Interviewer: The target is the RelE/StbE family addiction module toxin from Lancefieldella rimae.

Target sequence: MTYEIRFTKTARRQIHEITFYLKKLGPAAANRFLENLRNQIKLLESGVIDYGKSHIKELAAVDIHSCLAGKYVLLYRVLDGTIVILSVFHGSQDYAKLFRESPCGV

Starting minibinder: QEEEDEEEEAAADAEEDDAEELAELQEEVQRYIRRGRGKNPELVRRLERKLREAKEAFRKKNRSAFASAIFEVEQLEVNLDAQ

Modelled complex:
Amino acid sequence: MTYEIRFTKTARRQIHEITFYLKKLGPAAANRFLENLRNQIKLLESGVIDYGKSHIKELAAVDIHSCLAGKYVLLYRVLDGTIVILSVFHGSQDYAKLFRESPCGV
Amino acid sequence: QEEEDEEEEAAADAEEDDAEELAELQEEVQRYIRRGRGKNPELVRRLERKLREAKEAFRKKNRSAFASAIFEVEQLEVNLDAQ
């Protein structure tokens, strides 16, 4: 089954901010992030890989799924035929707390 | 107290958010074109082409193609910054 992929305003802002930060470290880091992100989004769209709900209990309890794009975690929700990318965090962050505190779409 | 409305709003507003993203992207790309035209005209041409692809994807409501085009625009911008 293939999925339509949508991004929230929050997720798009986070991707832009991460890219901007990584450009200061060098073009290789920013390009690697963007390529990893593109590849992971294509995998989600294809439906070939089922990553399942987050390993973090509080996120799983509200049906949040997670997967990795390199060192970054994508938090997403699966709707009927659509995957909505809710947030993007560095894997070292306390992203369950940051997600809970982040208003989606604001 | 957190409300479920935040996540529902995010899902429901995706198309309007795409329009805002495209507008912001277009302004950013114009800045890159001005700075890069004299230094790397080939990357600038690729950037212009990819922006057109993003606009076309948006018009066709092809959100996956839209997202892919945006990522490629950002990669070209990274490469222009490295010049």

Designer: All structures and binding changes here are computed predictions, not measurements.

Interviewer: How does E7L+A11G+Y32R+A67M affect the bound state?

Designer: Its predicted stability is unaltered, so the starting design remains the parent sequence. Leu7 gains contact with target Leu79, but Arg32 replaces a hydrogen bond to target Lys23 with a nearby like charge. These effects may cancel.

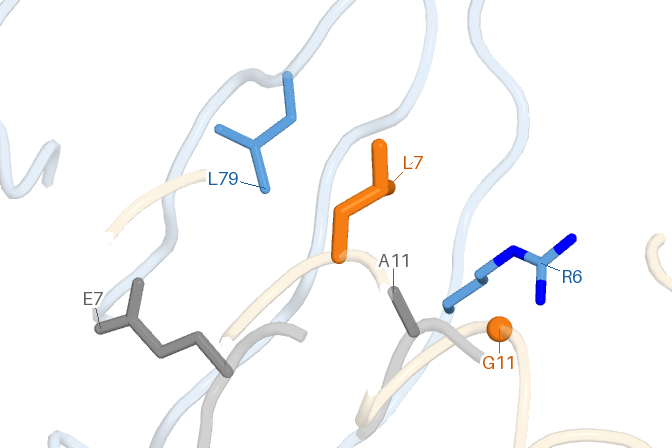
E7L+A11G near target Arg6 and Leu79, with the old binder laid onto the new pose, old side chains gray, new ones orange and target residues blue. Here and below, any dashes link polar atoms that lie close in one sampled model; some don't hold up in repeat predictions, and the text doesn't count them.

Interviewer: Would you expect E7D to destabilise the complex?

Designer: No, stability likely stays the same, and we keep the parent sequence. Neither acidic side chain holds a steady contact with the target.

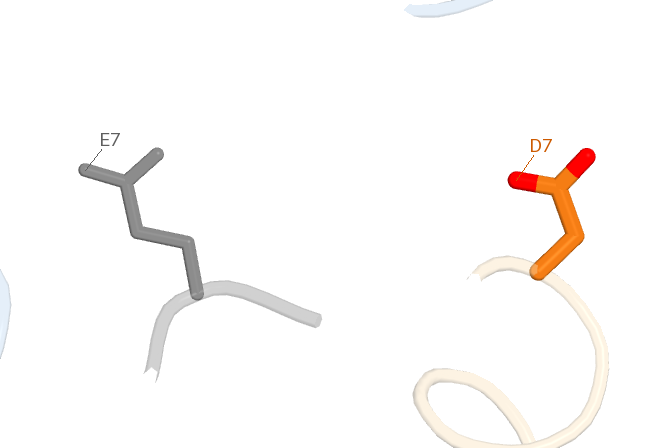
E7D, with the old binder overlaid on the new pose and no target residue close enough to draw.

Interviewer: Is E74V worth making?

Designer: Not for binding; no change is expected. Glutamate only grazes target Ile15, His16, Thr19 and Leu34, and the short valine settles against Leu34 alone.

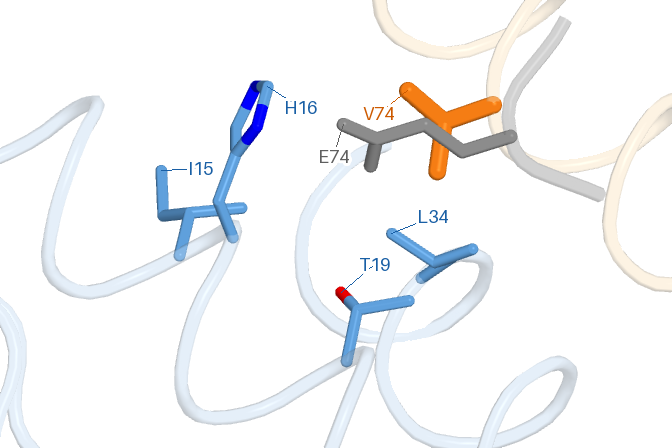
E74V beside target Ile15, His16, Thr19 and Leu34.

Interviewer: Following E2D+Y32L+E72F+E74S, how does the binder compare with the parent sequence?

Designer: It is predicted to bind worse. The changes remove groups that hydrogen-bond to target Lys23 and form a salt bridge with target Arg38. Either loss could matter, but the new pose is too uncertain to say.

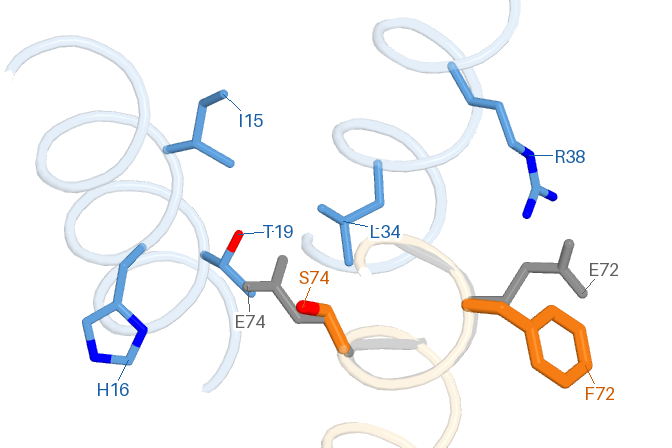
E72F+E74S with target Ile15, His16, Thr19, Leu34 and Arg38.

Interviewer: How would you characterise the impact of E74M?

Designer: The modelled bound state is stabilised, and this variant becomes the parent sequence. Methionine packs against target Ile15, His16, Thr19 and Leu34. Its long, flexible, nonpolar chain seems to cover a patch that valine only partly reaches.

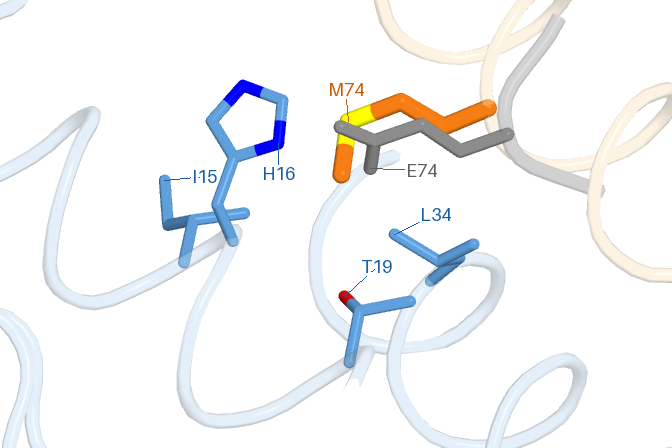
E74M beside target Ile15, His16, Thr19 and Leu34.

Interviewer: Would E20D+Q75P+V78A destabilise the complex?

Designer: Yes, likely by a lot, and no reliable pose emerges. In the parent sequence, Glu20 pairs with target Lys9, Gln75 rests on target Leu34, and Val78 meets target Lys23, Pro27, Ala30 and Asn31. Proline may disrupt the binder's third helix, though the shortened side chains could also contribute.

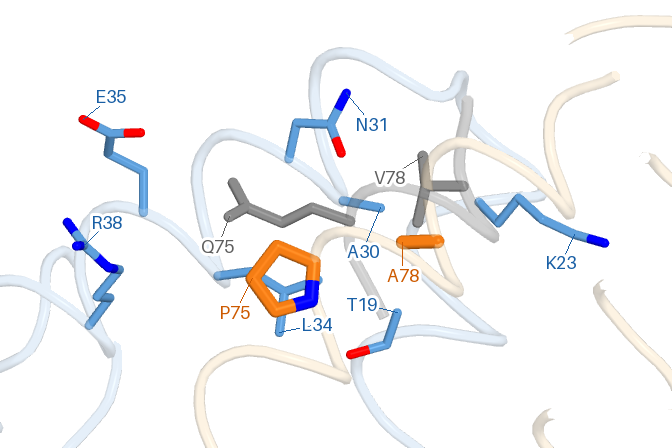
Q75P+V78A with target Lys23, Ala30, Asn31, Leu34 and Arg38.

Interviewer: I'm thinking about D18Q+F71Y+Q75K. Worth it?

Designer: Probably not; binding is predicted to fall sharply. Phe71 lies against target Phe7, Leu37 and Arg38, where an added hydroxyl may be hard to bury, and Lys75 might repel that arginine. Without a trustworthy pose, both ideas are conjecture.

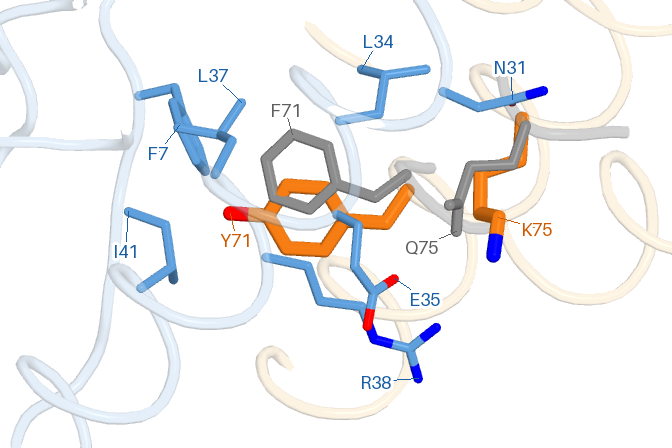
F71Y+Q75K with target Phe7, Leu34, Leu37 and Arg38.

Interviewer: How does E20I+E28D+D81N+A82P compare with the parent sequence?

Designer: Predicted binding is far worse. Glu20 and Asp81 lose the charges that pair with target Lys9 and Lys23, and proline replaces a helical alanine touching target Pro27. The variant cannot be placed confidently, so the cause stays open.

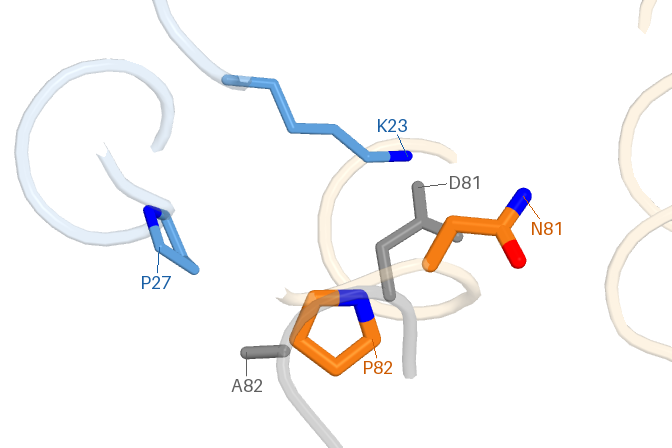
D81N+A82P near target Lys23 and Pro27.

Interviewer: What does E72L do to the bound state?

Designer: It is predicted to destabilise it. Glu72 has no steady target contact in this parent sequence, and leucine just brushes target Arg38. Binder Tyr32 loses its hydrogen bond to target Lys23, but the local contacts explain little.

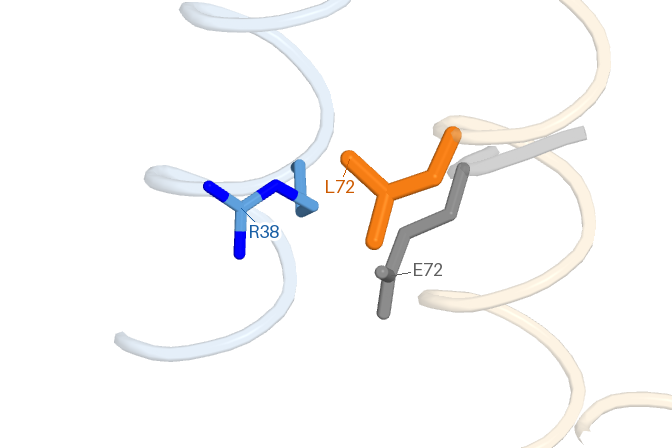
E72L beside target Arg38.

Interviewer: Would you expect V78I to destabilise the complex?

Designer: No, stability likely holds level, so valine stays. Both branched side chains touch target Lys23, Pro27, Ala30 and Asn31, and the extra carbon finds no new partner.

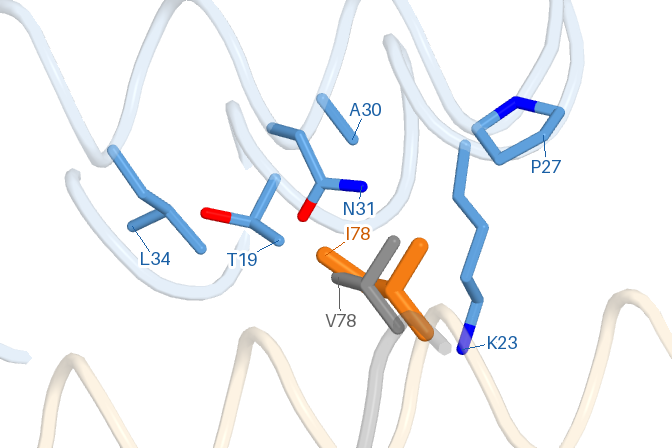
V78I among target Lys23, Pro27, Ala30 and Asn31.

Interviewer: Is E20D+E21F+R63K+F71I worthwhile?

Designer: Not for binding, which is expected to stay similar. Salt bridges from positions 20 and 21 to target Lys9 and Arg12 disappear, while Lys63 packs against target Glu4 and Ile71 trades target Phe7 for Leu34. Gains may offset losses.

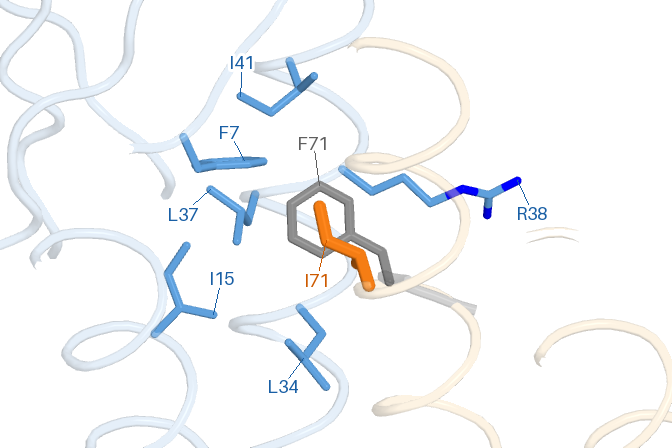
F71I with target Phe7, Leu34, Leu37 and Arg38.

Interviewer: Following D17Y+E20Q+K61I+Q75M, how does the binder compare?

Designer: It binds worse than the parent sequence in the prediction. Met75 adds packing against target Arg38, but Tyr17 and Gln20 give up salt bridges to target Arg6 and Lys9. That basic patch may prefer acidic partners, although no change is isolated here.

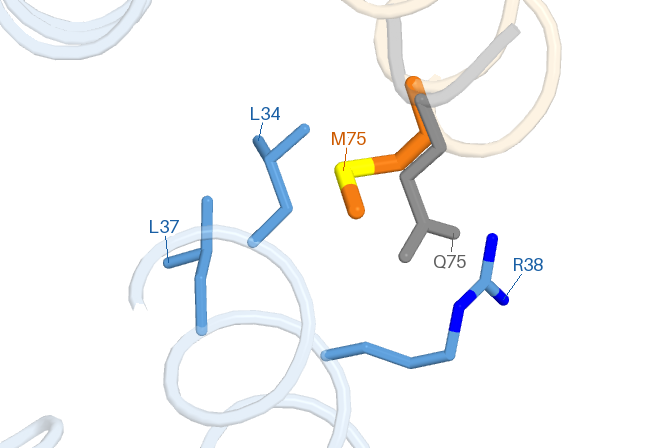
Q75M near target Leu34, Leu37 and Arg38, with the old binder overlaid on the new pose.

Interviewer: How would you characterise the impact of F71L?

Designer: The computed bound state is stabilised, and the change is carried forward. Leucine keeps target Leu37 and Arg38 but lets go of Phe7. Binder Ser64 also switches its hydrogen bond from target Glu45 to the backbone of target Ile5. Perhaps the smaller side chain lets the helix seat better.

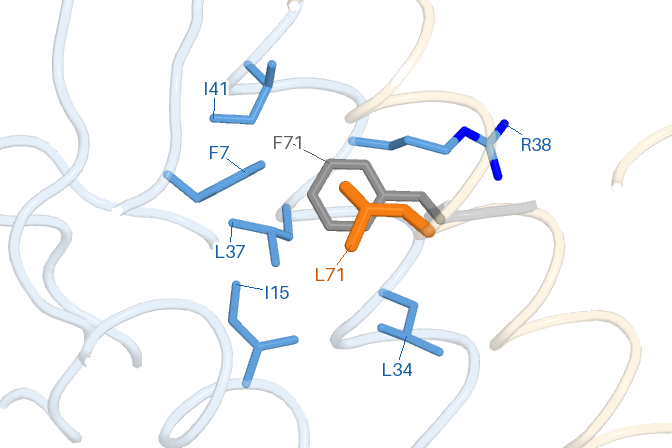
F71L with target Phe7, Leu34, Leu37 and Arg38.

Interviewer: Would E28M+R63E+Q75M destabilise the complex?

Designer: Yes, a large loss is predicted. Met75 packs against target Leu34, Glu35 and Arg38 but lacks glutamine's hydrogen bond to Arg38, and Glu63 puts an acid beside target Glu4. Both may hurt, though the contacts don't readily explain so large a fall.

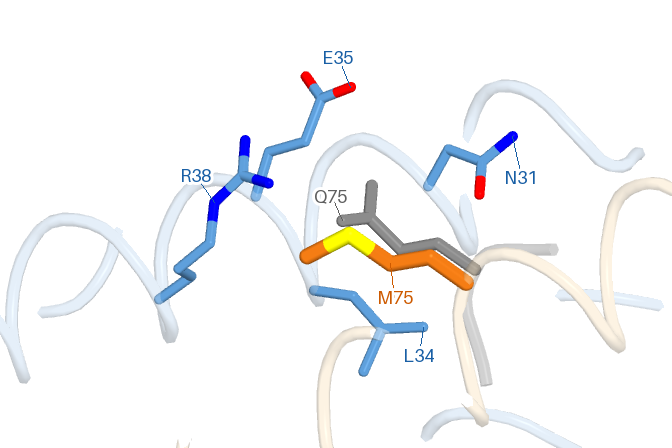
Q75M among target Asn31, Leu34, Glu35 and Arg38.

Interviewer: What about A14G+S64T+S68Q? Worth it?

Designer: Probably, yes. A gain in binding is predicted, and all three join the parent sequence. Thr64 keeps the bond to target Ile5's backbone and adds packing against target Ile5 and Glu45. Gln68 hydrogen-bonds to target Arg38, where serine made no steady contact. Gly14, like alanine, only skims target Arg6. The credit belongs to the set.

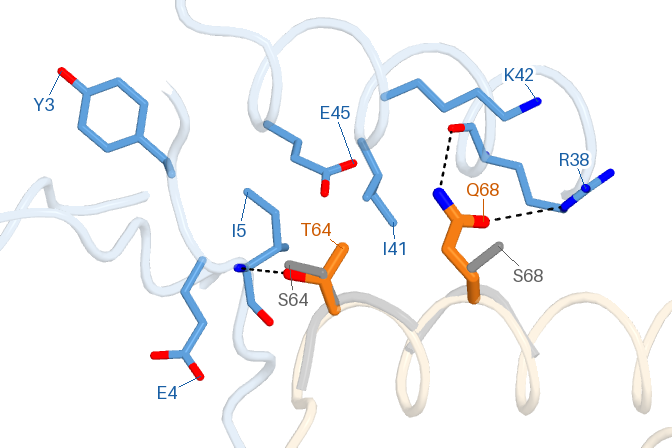
S64T+S68Q with target Ile5, Arg38, Ile41 and Glu45.

Interviewer: How does D13N+E72A+Q75G compare with the parent sequence?

Designer: It is predicted to bind comparably and isn't kept. Glu72's salt bridge to target Arg38 goes, as do Gln75's hydrogen bonds to target Glu35 and Arg38. Those links appear dispensable here, which cautions against blaming earlier losses on them alone.

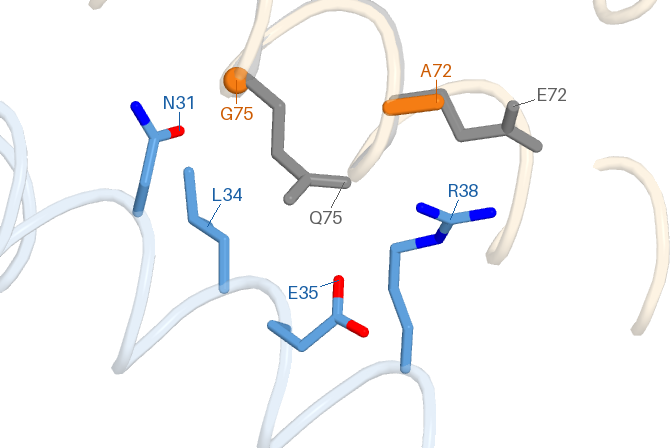
E72A+Q75G near target Asn31, Leu34, Glu35 and Arg38.

Interviewer: How does A67S+Q68M+E72F+M74H affect the bound state?

Designer: Its modelled stability is about the same, so the parent sequence stands. Ser67 gains a hydrogen bond to target Arg12, and Met68 swaps hydrogen bonds for packing along target Arg38, Ile41 and Lys42. Possibly offsetting that, Phe72 cannot form the salt bridge, and His74 retains only target Leu34 from methionine's patch.

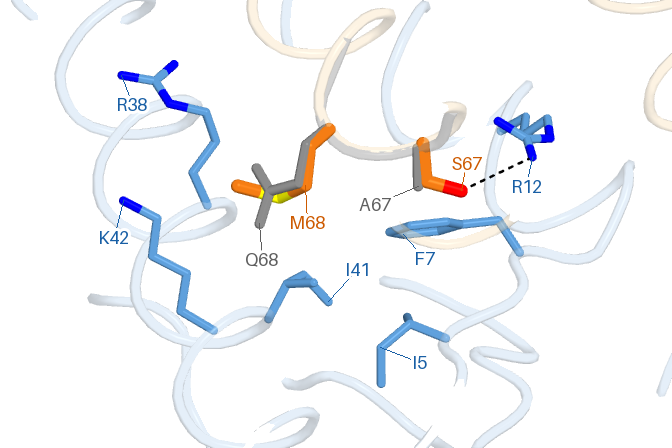
A67S+Q68M with target Phe7, Arg12, Arg38, Ile41 and Lys42.

Interviewer: Would you expect A10V+R63A+A67M+V78I to destabilise the complex?

Designer: No, it is likely stabilised, and this variant becomes the parent sequence. Ala63 still touches target Glu4 and Arg6 but removes a positive charge beside that arginine. Met67 extends from target Phe7 to Arg12, Ile78 keeps valine's partners, and Val10 grazes target Val84. Relieved repulsion is plausible, especially as V78I alone was neutral earlier, but R63A is never isolated.

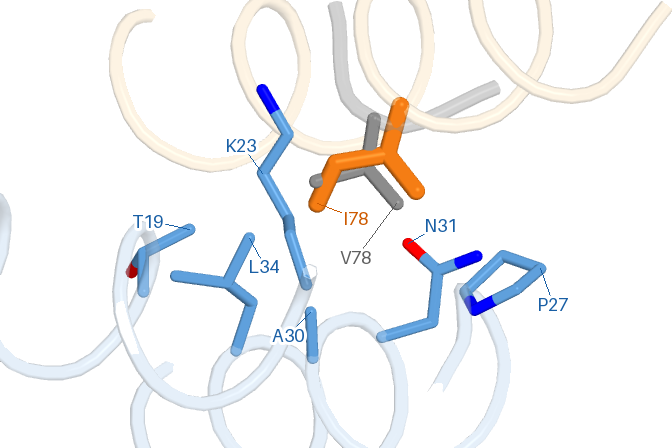
V78I among target Lys23, Pro27, Ala30 and Asn31.

Interviewer: Is E9Q worth making?

Designer: Not for binding; no change is expected. Neither glutamate nor glutamine at this first-helix position steadily engages the target.

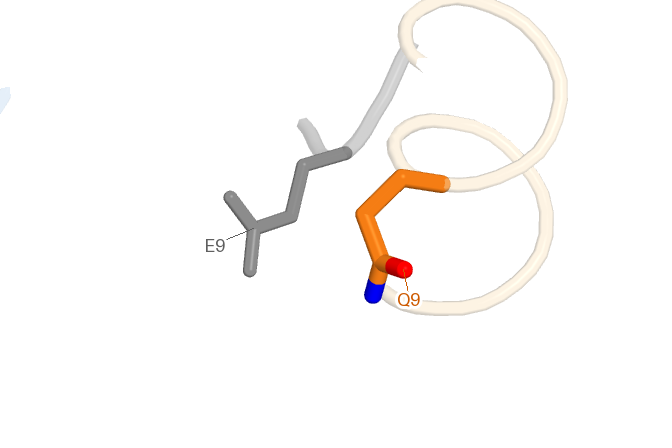
E9Q, with no target residue close enough to draw.

Interviewer: Which design is best overall?

Designer: The one carrying A10V+A14G+R63A+S64T+A67M+S68Q+F71L+E74M+V78I. It is predicted to bind far better than the start, with a confidently modelled interface.

Final sequence: QEEEDEEEEVAADGEEDDAEELAELQEEVQRYIRRGRGKNPELVRRLERKLREAKEAFRKKNATAFMQAILEVMQLEINLDAQ

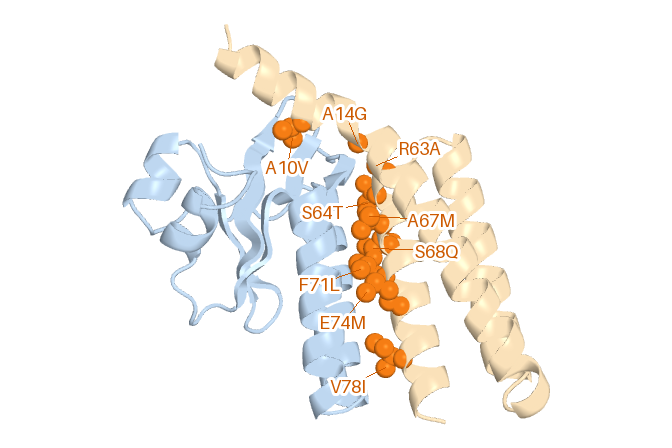
The final complex, with the target pale blue, the binder pale orange and side chains that differ from the start as orange spheres.

Interviewer: What does this target want from a binder?

Designer: The predictions favor well-fitted nonpolar side chains along the binder's third helix. The clearest evidence, from single changes, supports Met74 reaching target His16, Thr19 and Leu34, and Leu71 against target Leu37 and Arg38. Valine or isoleucine serves at position 78, by target Pro27 and Ala30. Within combinations, they favor small, neutral Ala63 beside target Arg6, Thr64 bonding to target Ile5's backbone, Met67 over target Phe7, and Gln68 reaching target Arg38.

Around that core, the favored design keeps acids facing positive charges: binder Asp17, Asp18, Glu20 and Glu21 meet target Lys9 and Arg12, and binder Asp81 meets target Lys23.

The predictions disfavor leucine at binder position 72. More tentatively, since these changes come in groups, they argue against prolines in the third helix, tyrosine at 71, methionine or lysine at 75, and neutralising Glu20 together with Asp17 or Asp81.